A binder to this fragment of the ATP-dependent Clp protease ATP-binding subunit from Gammaproteobacteria faces a surface where grease and charge lie side by side. The target's helical I6, L10 and I48 offer hydrocarbon to bury, while D45 and K46 carry opposite charges beside a loop containing H42 and L43. Covering the nonpolar groups also risks stripping water from polar ones, which then need new partners.

Target sequence: MKTVLIIKGLRQKYEAHHDVRYTNKAIQAAVDLSVKYITDRHLPDKAIDVIDEAGAKTRLIAPSKRKKTINVSDIESVVAKIARIPEKNGF

Starting nanobody: QVQLQESGGGLVQAGGSLRLSCAASGQTSSIDIMGWFRQAPGKEREFVALIYLSKGKTYYADSVQGRFTISRDNAETTVYLQMNSLKPEDTAVYYCAAARPSDYNSDDLFKYWGQGTQVTVSS

Numbering runs sequentially along each chain rather than following an antibody scheme. All structures and effects come from computational prediction, and nothing is measured in the laboratory.

At the start, the nanobody's framework residues F37 and F47 rest on target I6, CDR2 surrounds target D45, and CDR3 reaches the target's N-terminus and its H42–L43 loop. Every edit is made in the nanobody and compared with the parent sequence, the best design up to that point.

## Design 1: L109T

L109, in CDR3, packs against target L43 and is replaced by the smaller, polar threonine. Computed binding goes down. No reliable pose emerges, so new contacts cannot be assigned, but losing a leucine–leucine contact is a plausible cause.

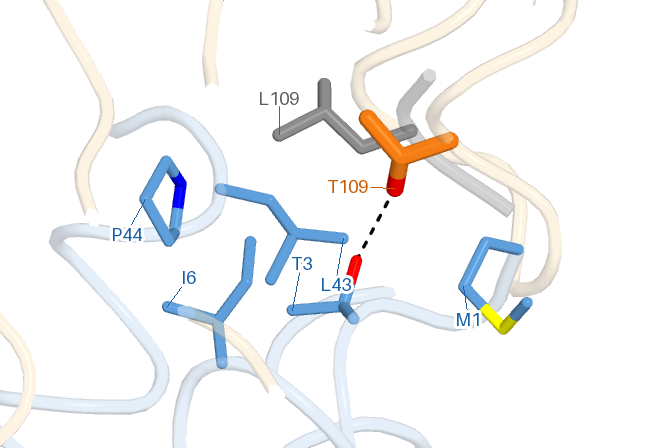
L109T near target M1, T3, I6, L43 and P44, with the old side chain gray, the new one orange and target residues blue. Each close-up shows one of several predicted models, with close polar atoms joined by dashes; the text goes by what most predictions agree on, which may be fewer bonds.

## Design 2: Y104F and L109F

In CDR3, Y104 lies against target H42 and shares a backbone hydrogen bond with target L43, which L109 also touches. With phenylalanine at both positions, predicted affinity is lower. F104 keeps the H42 contact without the backbone bond, and F109 meets target T3 and L43. Binder N105 loses its hydrogen bond to target K46, while D108 gains one to target M1. The lost bonds may outweigh the gains, though neither edit can be singled out.

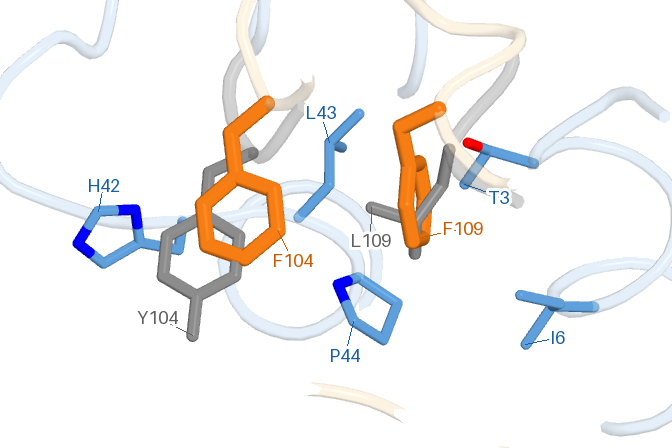
Y104F and L109F beside target T3, H42 and L43.

## Design 3: S106P

S106, in CDR3, only grazes target T3, V35 and L43. Proline here is predicted to stabilize the complex, and S106P joins the parent sequence. P106 packs against V35 and L43, and its backbone hydrogen-bonds to T3. Contacts shift elsewhere too: binder Y104 loses its backbone bond to target L43, and K55 its salt bridge to target D45. The ring probably helps by stiffening the loop while covering nonpolar surface.

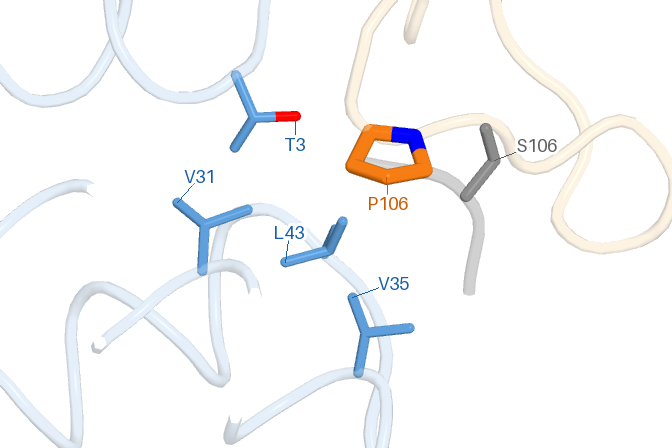
S106P among target T3, V31, V35 and L43.

## Design 4: D32T

The nanobody's D32, in CDR1, makes only glancing contact with target H42. Threonine in its place makes the modelled interaction much weaker. T32 has no persistent target contact, and the interface contacts do not explain so large a loss.

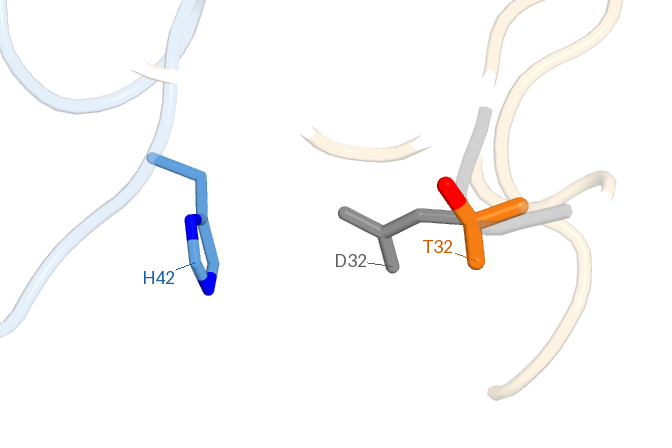
D32T near target H42.

## Design 5: Y104L and D107F

Both CDR3 residues are now peripheral, Y104 brushing target L43 and D107 brushing target M1 and K2. The double edit gives a far poorer predicted binder, with no dependable pose. Removing an acid near the positively charged N-terminus could contribute, but the two effects are not separable.

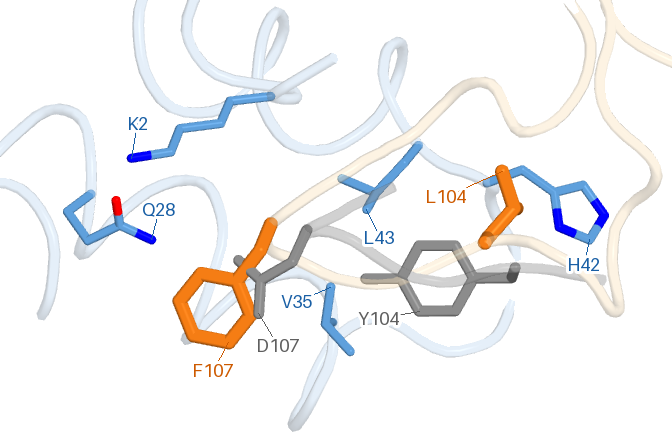
Y104L and D107F with target K2, H42 and L43.

## Design 6: D108M

D108, in CDR3, hydrogen-bonds to the backbone of target M1. With methionine, computed binding drops sharply. M108 scarcely reaches M1, which suggests that a flexible nonpolar chain cannot replace the carboxylate's hold on the end of the target.

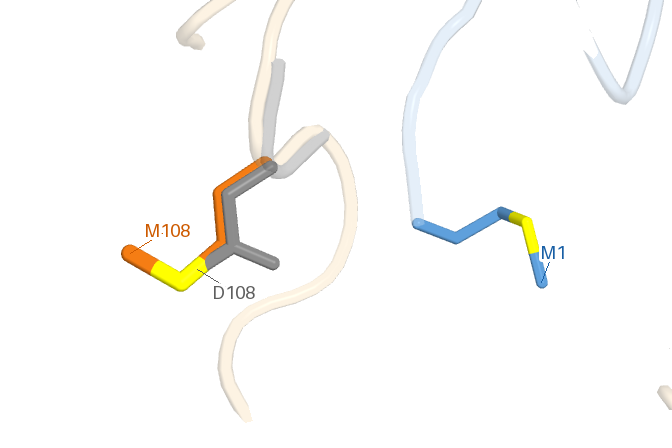
D108M next to target M1.

## Design 7: P106L and L109D

P106 engages target T3, V35 and L43, while L109 packs against target L43 and P44 and shares a backbone hydrogen bond with M1. Together the edits are predicted to destabilize the complex severely. The pose is uncertain; freeing the loop and placing a charge against hydrocarbon could each be costly.

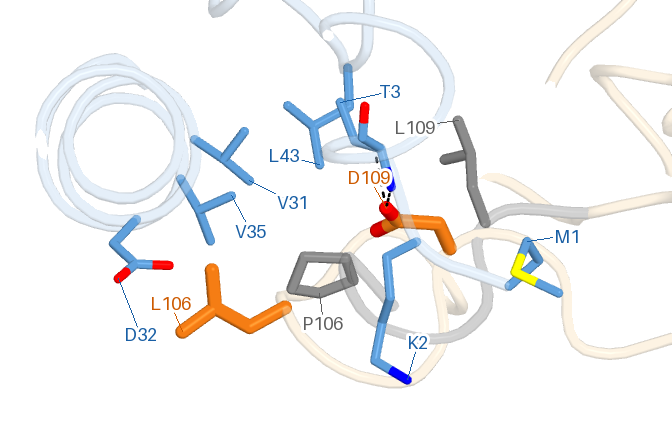
P106L and L109D with target M1, T3, V35 and L43.

## Design 8: D32Q and Y52S

Binder D32 skims target H42. Y52, in CDR2, packs against target P44 and D45 and hydrogen-bonds to the backbone of L43 and D45. Predicted affinity is lower for the pair. Q32 finds no steady partner, S52 hardly reaches D45, and binder K57 loses its salt bridge to that acid. Serine seems too short, although position 32 may share responsibility.

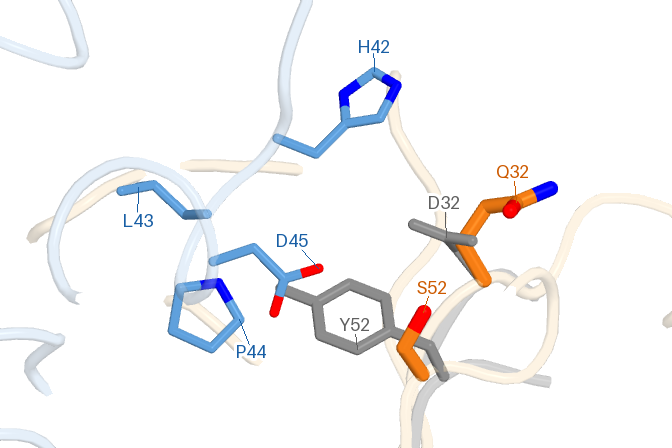
D32Q and Y52S near target H42, L43, P44 and D45.

## Design 9: L50F and L109V

L50, in CDR2, lightly touches target I6 and P44, and L109 rests on target L43 and P44. When the first grows and the second shrinks, the modelled interaction gets much weaker. No credible pose remains to show whether crowding or lost packing is responsible.

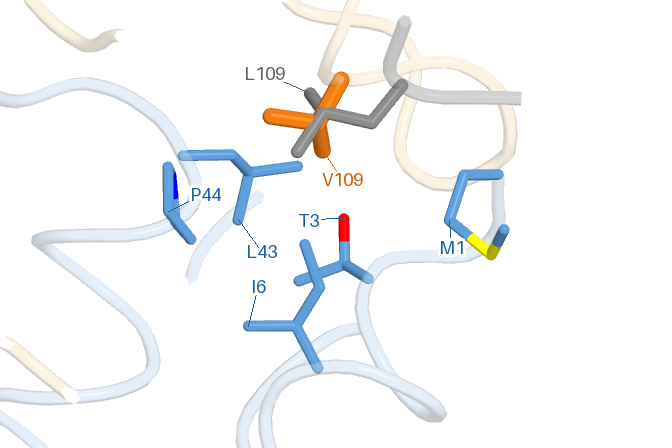
L109V, one of the two edits, near target I6, L43 and P44.

## Design 10: D107E and L109F

D107, at the fringe of target M1 and K2, gains a methylene, while L109, against target L43 and P44, becomes aromatic. Computed binding goes down steeply, and the complex cannot be placed with confidence. L109F appears in Design 2 as well, hinting at a poor fit, but neither design isolates it.

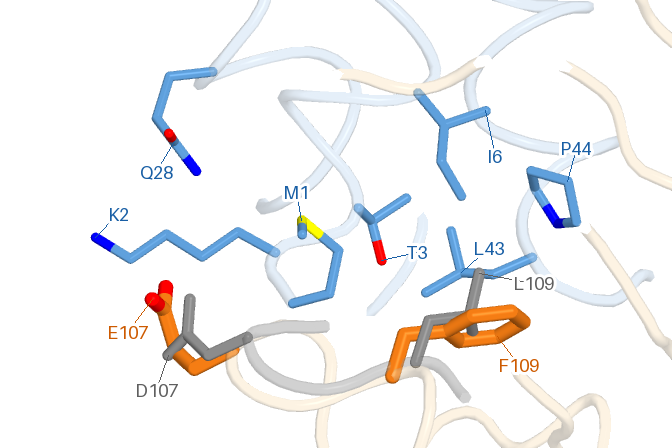
D107E and L109F with target M1, K2, L43 and P44.

## Design 11: Y59V

Y59, in CDR2, lies across target L10, D45 and I48 and hydrogen-bonds to D45. The valine variant is a much poorer predicted binder. Its pose is unresolved, but valine has neither tyrosine's reach nor its hydroxyl, so it probably loses both packing and the polar link.

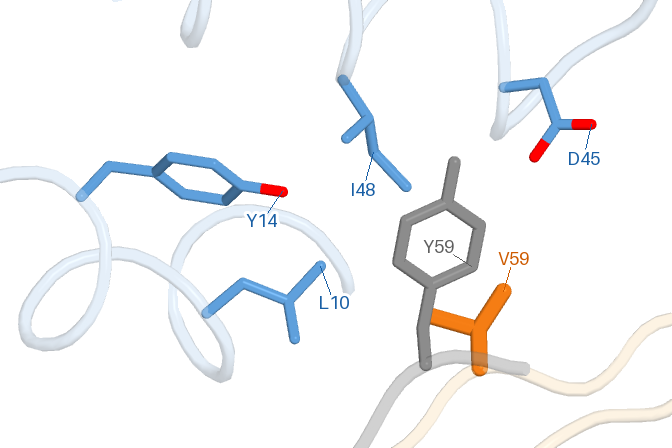
Y59V facing target L10, Y14, D45 and I48.

## Design 12: L109V

The valine edit now comes alone, shortening the side chain that covers target L43 and P44. Predicted affinity is far lower, again without a trustworthy pose. L109V therefore suffices for a loss like that of Design 9, suggesting that leucine's length and shape matter as well as its hydrophobicity.

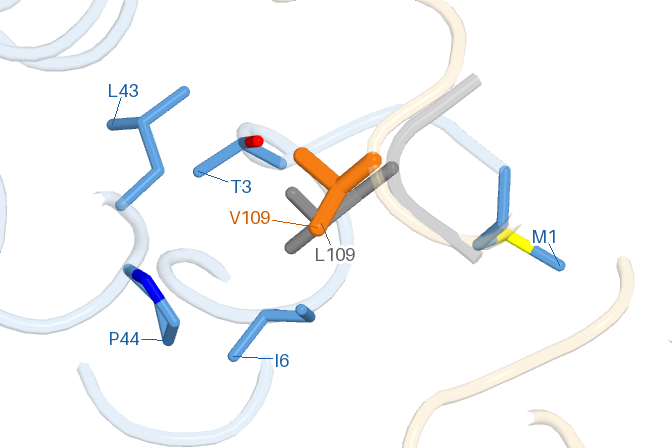
L109V beside target M1, L43 and P44.

## Design 13: L50I and Y52R

L50 is in marginal contact with target I6 and P44, while Y52 packs against target P44 and D45 and bonds to the backbone of L43 and D45. The modelled interaction gets stronger, and both edits are carried forward. I50 packs against I6, and R52 keeps the L43 backbone bond while forming a salt bridge with D45. Binder K57 releases D45, and F110 leaves I6. Charge pairing and closer packing may both help; their shares are unknown.

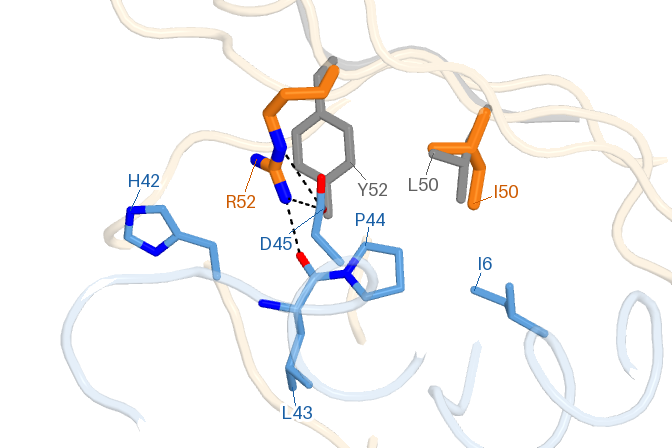
L50I and Y52R with target I6, L43, P44 and D45.

## Design 14: L109T

Threonine is tried again in the new parent sequence, where L109 packs against target T3, L43 and P44 and keeps its backbone bond to M1. The edit is predicted to destabilize the complex. T109 hydrogen-bonds to M1 and T3 and touches target I6, but gives up L43 and P44, and binder P106 loses one bond to T3. The added polar contacts apparently do not repay these losses.

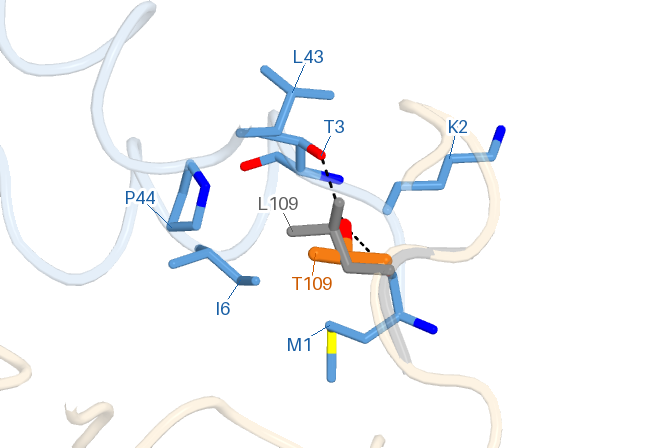
L109T among target M1, T3, I6, L43 and P44.

## Design 15: Y59R

Y59 still spans target L10 and I48 and hydrogen-bonds to D45. With arginine, computed binding goes down. R59 retains L10 and I48, forms a salt bridge with D45 and bonds to target Y14, while binder I50 shifts from target I6 to P44. The contacts give no clear reason, though a flat ring may fit better, and R52 already pairs with D45.

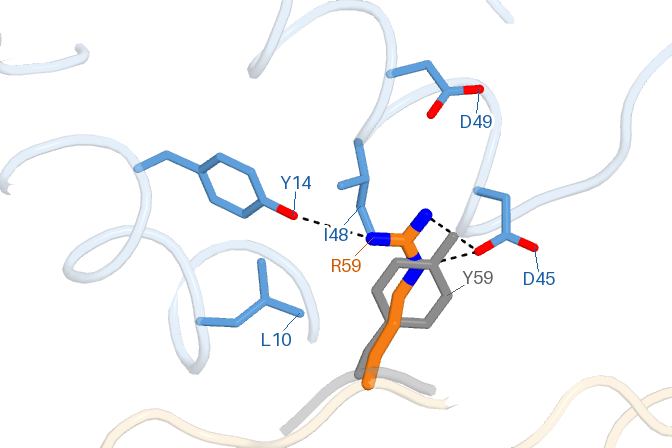
Y59R with target L10, Y14, D45 and I48.

## Design 16: P106Q

P106 bonds through its backbone to target T3 and sits against V35 and L43. Glutamine makes a far poorer predicted binder. No pose is convincing, consistent with a flexible polar residue supplying neither proline's constraint nor its compact nonpolar surface.

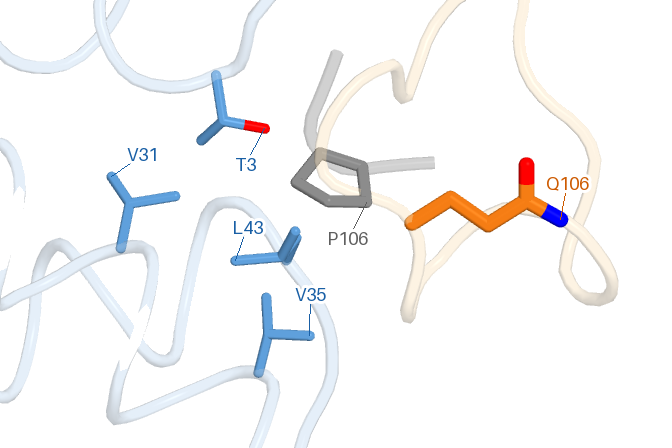
P106Q near target T3, V35 and L43.

## Design 17: Y104D

Y104 packs only against target H42. With aspartate, predicted affinity is higher, and Y104D enters the parent sequence. D104 touches H42 and L43, hydrogen-bonds to the L43 backbone and forms a salt bridge with target K46. The short acid likely satisfies polar groups that the aromatic ring leaves unused.

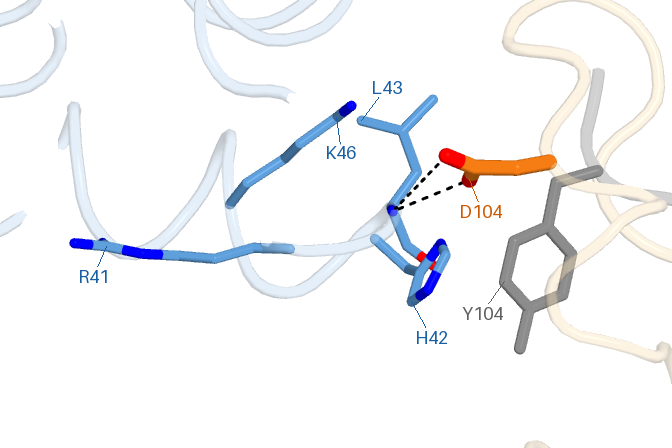
Y104D beside target H42, L43 and K46.

## Design 18: P106Y

Tyrosine replaces the proline that contacts target T3, V35 and L43. The modelled interaction gets weaker. Y106 packs against the target's D32 and V35 but loses T3 and L43, and binder D104 loses its links to target L43 and K46. The bulky ring appears to displace the loop.

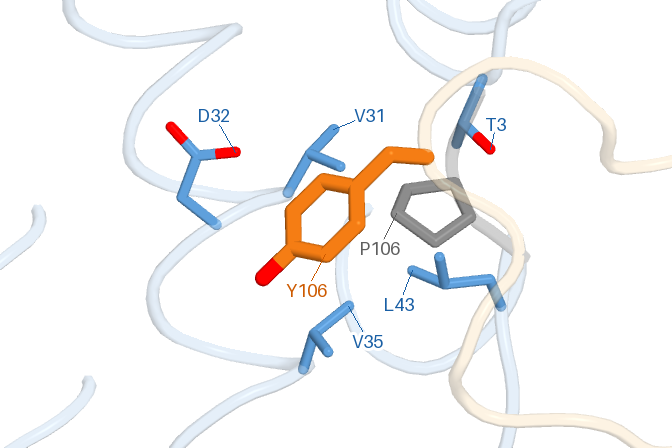
P106Y with target T3, D32, V35 and L43.

## Final design and target preferences

Design 17 is the best overall. It carries L50I, Y52R, Y104D and S106P, has a confidently modelled interface, and is a far better predicted binder than the starting nanobody.

Final sequence: QVQLQESGGGLVQAGGSLRLSCAASGQTSSIDIMGWFRQAPGKEREFVAIIRLSKGKTYYADSVQGRFTISRDNAETTVYLQMNSLKPEDTAVYYCAAARPSDDNPDDLFKYWGQGTQVTVSS

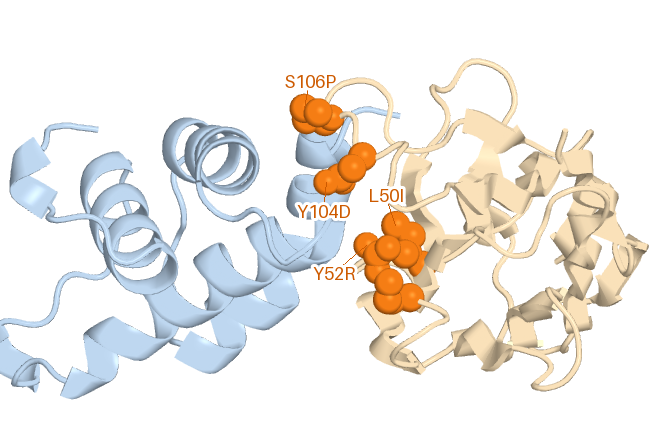
The whole final complex, with the target pale blue, the binder pale orange and side chains that differ from the start as orange spheres.

The predictions favor close-fitting nonpolar groups bordered by specific polar partners. Around target L43, they favor proline at binder position 106 and leucine at 109. Around target D45, they favor tyrosine at 59, which also covers target L10 and I48, and arginine at 52, tested only together with isoleucine at 50. Aspartate suits 104, facing target K46, and 108, facing the target M1 backbone. Binder F37, F47 and I50 cover target I6, and D62 bonds to the backbone of target G9 and Q12, although these framework residues are not varied.

The predictions disfavor shortening or adding polarity at 109, replacing the proline at 106 or the tyrosine at 59, and removing the acid at 108. Binder D32 also seems worth keeping despite its sparse contacts. Extra hydrogen bonds or salt bridges are not expected to help automatically, especially where they displace well-fitted packing.